Biochemist: How can a small protein cover exposed greasy side chains while accommodating the charged and polar groups around them? That is the problem at this site on a heme-binding protein from Gammaproteobacteria.

The target is: MPMWRTLFALLILTAGPAMAIEKPSFDVISSANDVEIRLYHPAILAQTQVSGDFKQVGSDAFQKLGGYIFGQNVTDEKIAMTAPVTQTQSPDGTYLVSFFMPSKHSLDTLPNPTDAAVTMIEMPETYFAVTRYRGGWSHEKYLDNELRLKAAIDAMPDWEAAGEPVWARYDPPIMPSFFRTNEVLIPVRQTQP

The starting 63-residue minibinder is: MTKEEFLELYIKFLRQFFKRNPNPSRKEAYDHARLFYRFVADENIPPLTLEEMKEIADEFLKQ

Predicted starting complex, target first:
């Protein structure tokens, strides 16, 4: 009896799961009048300071922070992308630009940057007042929404501003730029009755 | 910045990315494009769309 068996190896090409872009974890404490109070859980930020006008901040920050996540670190490790990119204006007129490290990482698991301009920052559990607006990135729109958010916080008897405003930008929507999602965040603390 | 300036910067950073990562996955190249867009695009740029940026990254992947 001939024992000839042809083995067909069926190669099943499975597409890997679509990876959603990770965002920082928070609880919504309250929501009213287009403002959310959020409790952000502790996180690690990669941060850099950049100088120049508002238009140049993005490319300079990308060179530094983008470099870090795509292998400019001591282990040449690629780090998963998150959203948003955040920035604050320092008192000297420069910008601090940050983005969140994936939540699976700790300071012990993150490789040290090779660029001295990149710093790892621990963000503690923090309350933020948050407002969302649509449109492109512009300094004027951020300042306008910042003023609106400050006024809204002043109208909240249970909360007071506790730090500098943060400007956040997310992936652009499929729609034109004036539909892009932006947030202004201001650290807040509970008032003491 | 202009569309031409945006494109020139993107190609510059894409060359740097491929120099450090000569055989990236498609996902890695597209994540690079998304991150660049998030840092750099503003309302005053007549930008490349993200899909156009992915097409440019695809040309680098063919190398």
């Amino acid at each position: 009896m001939p024992m000839w068996r042809t083995l067909f190896a069926l190669l099943i090409l499975t597409a890997g799961p679509a990876m959603a872009i990770e965002k920082p974890s928070f609880d919504v404490i309250s929501s009213a009048n287009d403002v959310e109070i959020r409790l952000y859980h502790p996180a690690i930020l990669a941060q850099t300071q950049v100088s120049g006008d508002f238009k140049q901040v993005g490319s300079d920050a990308f060179q530094k922070l983008g470099g870090y996540i795509f292998g400019q670190n001591v282990t040449d490790e690629k780090i998963a992308m998150t959203a948003p990119v955040t920035q604050t204006q320092s008192p000297d007129g420069t910008y601090l630009v940050s983005f969140f490290m994936p939540s699976k990482h700790s300071l012990d698991t993150l490789p040290n940057p090779t660029d001295a301009a990149v710093t790892m920052i621990e963000m503690p559990e923090t309350y933020f007042a948050v407002t969302r607006y649509r449109g492109g990135w512009s300094h004027e729109k951020y300042l306008d929404n910042e003023l609106r958010l400050k006024a809204a916080i002043d109208a909240m008897p249970d909360w007071e501003a506790a730090g500098e405003p943060v400007w956040a930008r997310y992936d652009p929507p499929i729609m034109p730029s004036f539909f892009r999602t932006n947030e202004v965040l201001i650290p807040v603390r509970q008032t003491q009755p | 910045m202009t569309k031409e300036e945006f494109l020139e910067l993107y190609i510059k950073f894409l060359r740097q990315f491929f120099k450090r990562n000569p055989n990236p996955s498609r996902k890695e190249a597209y994540d690079h494009a998304r991150l660049f867009y998030r840092f750099v695009a503003d309302e005053n740029i007549p930008p490349l769309t993200l899909e156009e940026m992915k097409e440019i990254a695809d040309e680098f992947l063919k190398q």

Structural biologist: Every structure and binding effect we discuss is computed, not measured.

Biochemist: Do Tyr37His and Phe39His make the binder stickier?

Structural biologist: No, it is predicted to be less sticky. Both sit in the binder's second helix. Phe39 fills a hydrophobic pocket, whereas histidine loses target Leu65, Val97 and a backbone hydrogen bond with Arg169. His37 keeps target Pro172 but loses Arg180. The smaller, more polar rings may fit poorly.

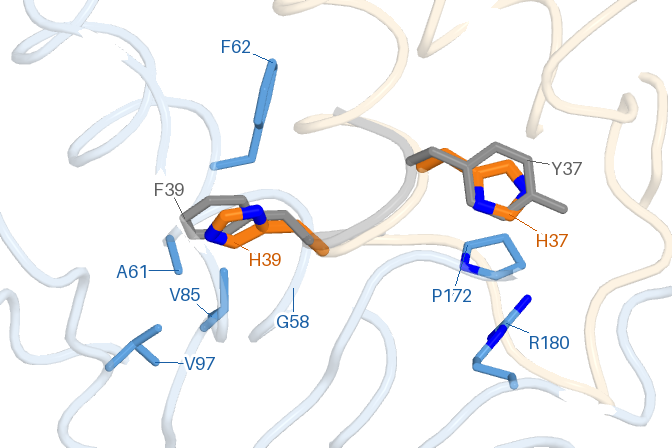
Phe39His and Tyr37His, with old side chains gray, new ones orange, and target residues including Phe62 and Pro172 blue. Each close-up shows one of several predicted models, with close polar atoms joined by dashes; only those that persist from model to model count as bonds in the text.

Biochemist: How does affinity change with Phe13Ser and Lys27Met?

Structural biologist: Predicted affinity falls. In the binder's first helix, Phe13 rests against target Phe62 and Gln63, while serine only grazes Phe62. Met27 gives up lysine's contact with target Met19. Either loss could matter.

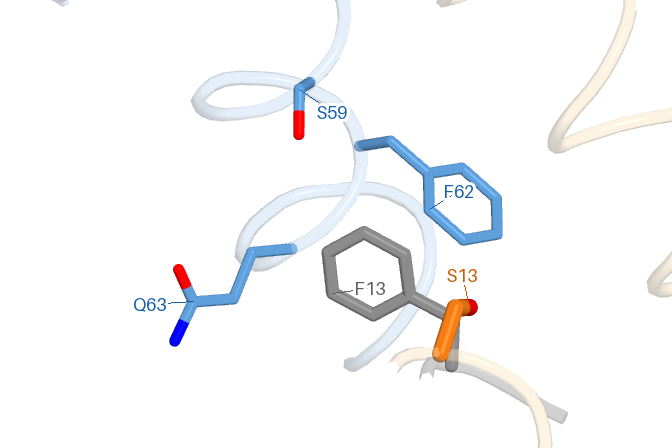
Phe13Ser beside target Phe62 and Gln63.

Biochemist: Could Asp31Trp and Leu35Tyr boost binding?

Structural biologist: No, predicted binding drops sharply. Originally, both second-helix positions touch target Met81, and Leu35 also nestles among Phe62, Ile69 and Phe70. Larger rings may crowd that patch, but this candidate has no reliable placement to inspect.

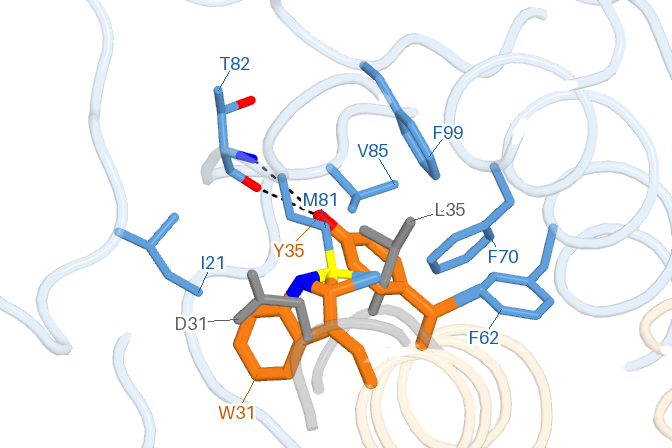
Leu35Tyr and Asp31Trp near target Phe62, Phe70 and Met81.

Biochemist: Do Arg20Tyr and Val40Tyr favor binding or disfavor it?

Structural biologist: They strongly disfavor it in the prediction. The binder's Arg20 pairs with target Asp76 and hydrogen-bonds to the Gly71 backbone, while Val40 meets target Ser59. Lost charge or added bulk could be responsible, though how this candidate docks is uncertain.

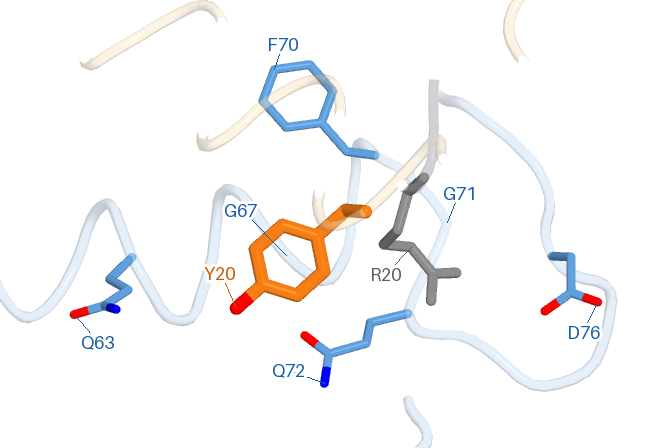
Arg20Tyr near target Gly71, Gln72 and Asp76.

Biochemist: Is the binder stickier with Phe13His and Glu51Leu?

Structural biologist: Yes, it is predicted to be stickier, making this the best design so far. Unlike serine, His13 keeps a ring against target Phe62. Neither residue at position 51, in the third helix, steadily touches the target. Elsewhere, binder Ala41 gains a backbone hydrogen bond with target Arg180. Both replacements carry forward, with neither individually credited.

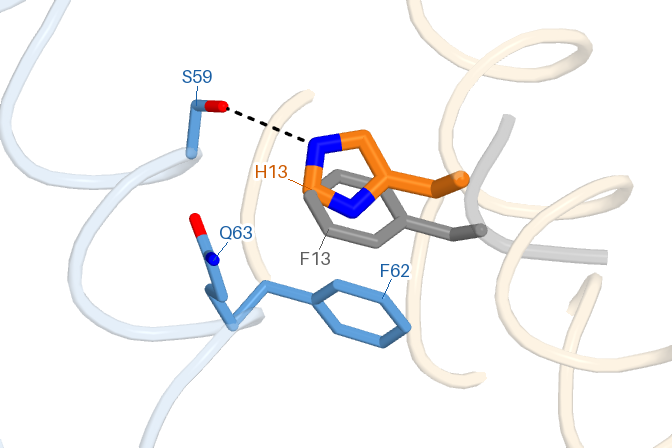
Phe13His beside target Ser59, Phe62 and Gln63.

Biochemist: What happens to affinity on adding Arg38Leu and Leu48Glu?

Structural biologist: Predicted affinity rises, and both are kept. Position 38 surrenders a salt bridge with target Asp171, but leucine lies against Val85, Arg169 and Tyr170. Glu48, in the third helix, retains little of leucine's contact with target Phe178. Perhaps nonpolar packing at 38 outweighs the ion pair, since stripping water from a charge is costly.

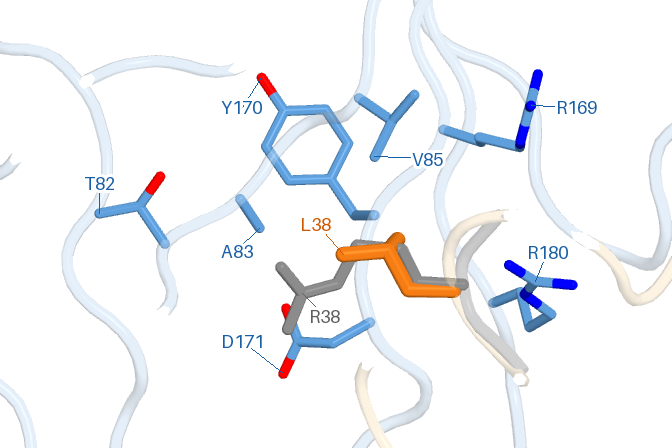
Arg38Leu among target Val85, Arg169, Tyr170 and Asp171.

Biochemist: Might Tyr37Phe and Phe39Leu strengthen binding?

Structural biologist: No, they are expected to weaken it. Phe37 preserves the contacts with target Pro172 and Arg180. Leu39, however, loses target Leu65, Phe99 and the backbone bond with Arg169, suggesting that it underfills the pocket.

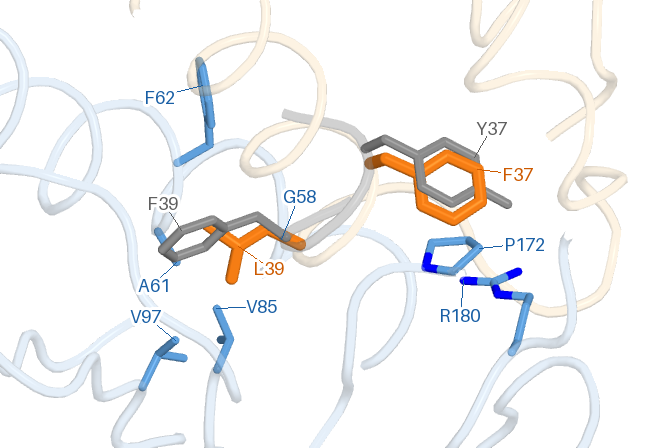
Phe39Leu and Tyr37Phe near target Phe62, Val85 and Pro172.

Biochemist: Which way do His13Asn and Phe39Met push binding?

Structural biologist: They disfavor it, as modelled. Asn13 lacks the hydrogen bond to target Gln63 that histidine makes in the best design so far. Met39 retains most pocket contacts but loses target Leu65. A flexible chain may substitute imperfectly for a flat ring.

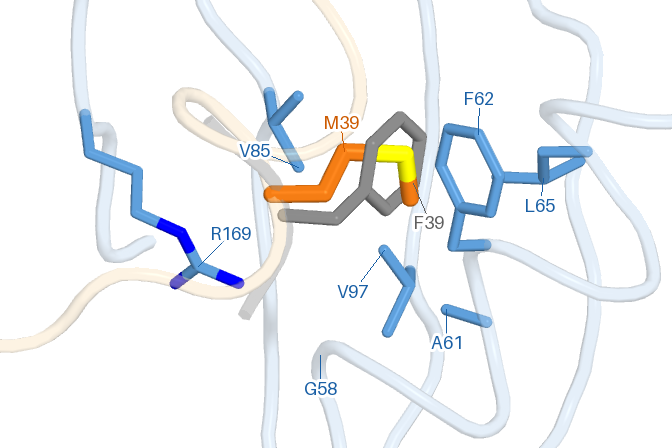
Phe39Met among target Phe62, Leu65 and Val85.

Biochemist: Do Tyr37Val and Leu38Tyr make it stickier?

Structural biologist: No, far less sticky, by prediction. Val37 trades target Pro172 and Arg180 for Pro173. Tyr38 hydrogen-bonds to the target backbone at Val85, Arg169 and Tyr170, yet binder Arg34 loses target Met81. The new bonds apparently cannot offset the disturbed packing.

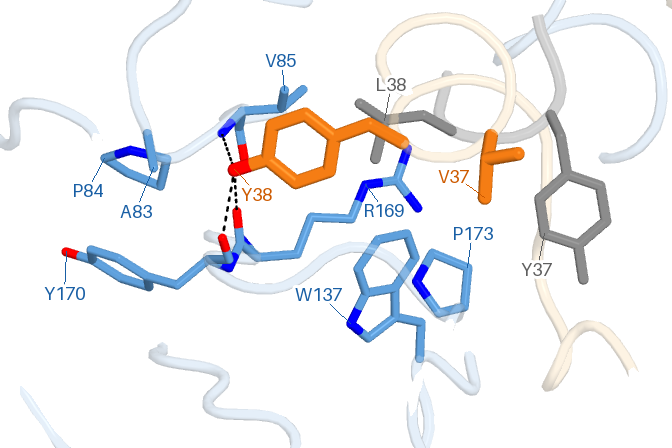
Leu38Tyr and Tyr37Val near target Val85, Tyr170 and Pro173.

Biochemist: How does affinity respond to Phe36Trp and Tyr37Gln?

Structural biologist: Predicted affinity falls steeply. Trp36 still meets target Phe62, but Gln37 leaves Pro172 and Arg180 for Pro173, and the binder shifts. This again suggests that position 37 needs a ring, although tryptophan's bulk may contribute.

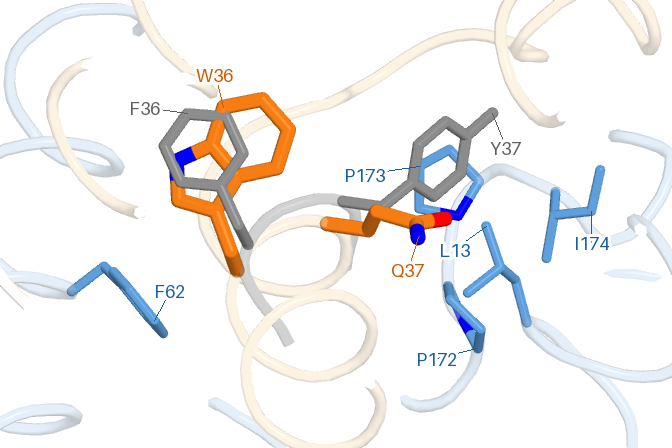
Tyr37Gln and Phe36Trp near target Phe62 and Pro173, with the old binder laid onto the new pose.

Biochemist: Could Asp31Gly with Phe39Leu improve binding?

Structural biologist: No, computed binding is much weaker. Gly31 only brushes target Met81 and Phe70, Leu39 loses target Ala61, Leu65 and Phe99, and the binder moves. Glycine may also loosen the helix, compounding a poorly filled pocket.

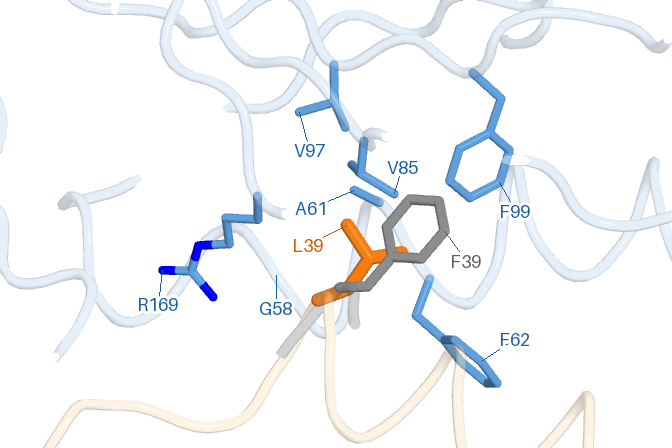
Phe39Leu near target Phe62, Val85 and Phe99.

Biochemist: Is binding favored by Arg20Ser and Phe36Ile?

Structural biologist: It is predicted to be heavily disfavored. Beforehand, Arg20 leans on target Gln72, and Phe36 on target Phe62. Shortening one and removing the other's ring could sacrifice both contacts, but no trustworthy arrangement emerges to confirm that.

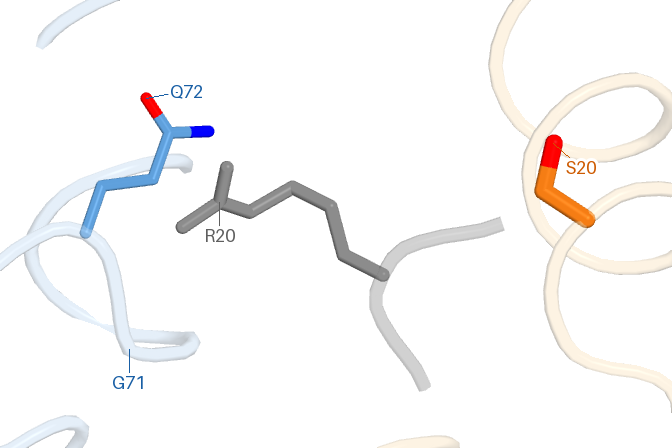
Arg20Ser near target Gly71 and Gln72, with the candidate laid onto the earlier design's pose.

Biochemist: Do His32Asn and Asp42Asn add stickiness?

Structural biologist: No, predicted stickiness is about equal, so neither is kept. Asn32 retains target Phe70 but loses Phe62. In the binder's loop, Asn42 touches target Trp137 as aspartate does, so that charge seems dispensable.

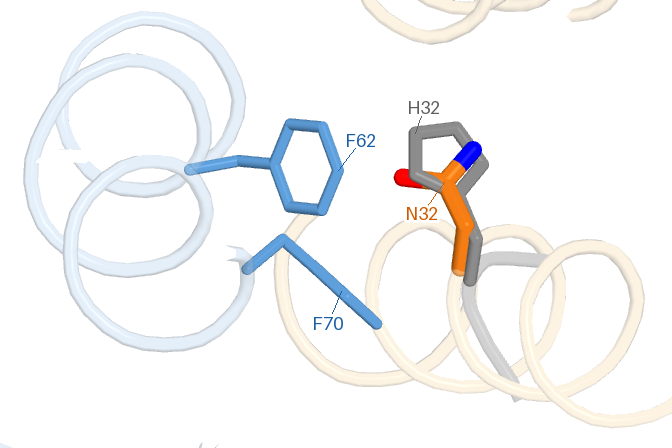
His32Asn beside target Phe62 and Phe70.

Biochemist: What do Phe39Tyr and Asp42Tyr do to affinity?

Structural biologist: Predicted affinity declines. Tyr39 keeps phenylalanine's partners, and Tyr42 extends beyond target Trp137 to Phe54, Lys55, Ser138 and His139, so the contacts don't explain it. Burying a hydroxyl in the greasy pocket is one possible cost.

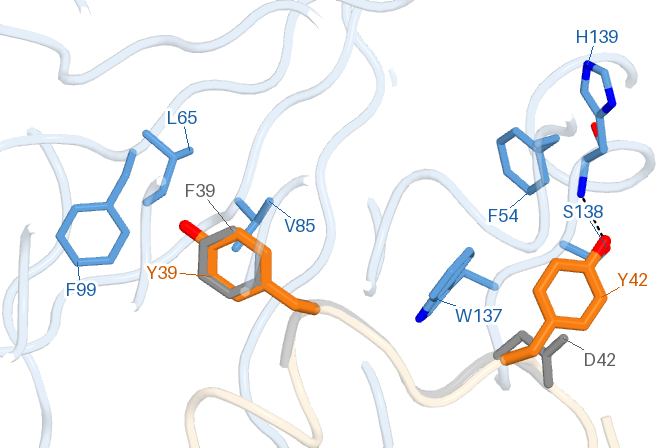
Phe39Tyr and Asp42Tyr near target Leu65, Phe99 and Trp137.

Biochemist: Could Leu9Asp and Phe36Tyr boost binding?

Structural biologist: Yes, they are predicted to, and both carry forward. In the first helix, Leu9 scarcely reaches target Ser59, whereas aspartate hydrogen-bonds to it. Tyr36 keeps an aromatic ring against target Phe62. The new polar pairing is a plausible cause, but either replacement could contribute.

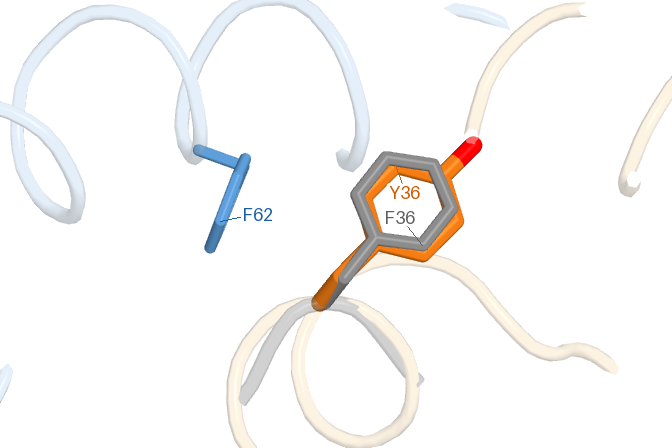
Phe36Tyr beside target Phe62.

Biochemist: Do Arg34Tyr and Leu51Met favor binding or disfavor it?

Structural biologist: Neither, it seems from the prediction. Tyr34 keeps arginine's contact with target Met81 and adds Pro172 without evident benefit, while position 51 still has no steady partner. The best design so far stands.

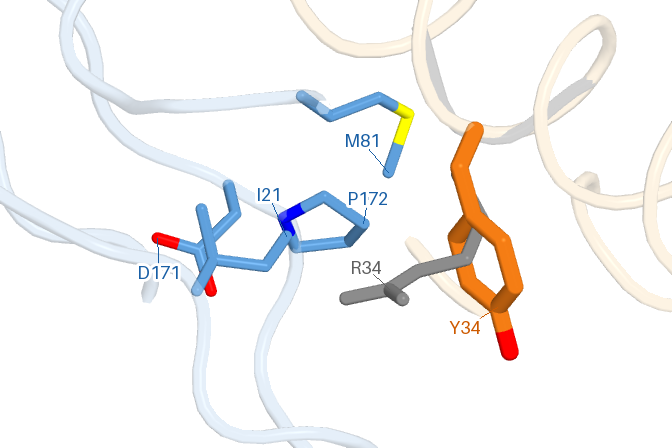
Arg34Tyr near target Met81 and Pro172.

Biochemist: Which design is best overall?

Structural biologist: The one carrying Leu9Asp, Phe13His, Phe36Tyr, Arg38Leu, Leu48Glu and Glu51Leu. Its predicted binding is far better than the starting design's, and its interface is confidently modelled.

Its sequence is: MTKEEFLEDYIKHLRQFFKRNPNPSRKEAYDHARLYYLFVADENIPPETLLEMKEIADEFLKQ

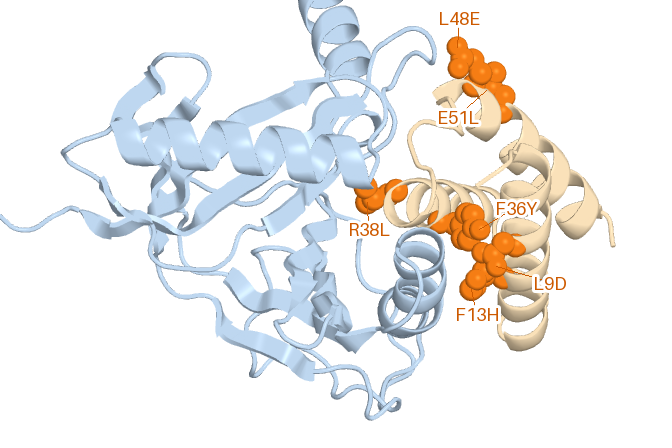
The final complex, with the target pale blue, the binder pale orange and side chains that differ from the start as orange spheres.

Biochemist: So what does this target want from a binder?

Structural biologist: The predictions favor a hydrophobic face on the second helix. Binder Phe39 occupies the pocket lined by target Ala61, Phe62, Leu65, Val85 and Phe99, supported by leucines at binder positions 35 and 38. Six-membered rings suit position 36, against target Phe62, and position 37, against target Pro172 and Arg180.

Around that core, they favor polar partners: binder Asp9 and His13 hydrogen-bond with target Ser59 and Gln63, and the loop's Glu43 pairs with target Lys141.

Because the replacements come in pairs, rules for single positions remain inferences. Still, every candidate replacing Phe39 fares worse, as do those replacing Arg20 or Asp31. The predictions also discourage removing the rings at 13, 36 or 37, and putting bulky tyrosine at 35 or 38.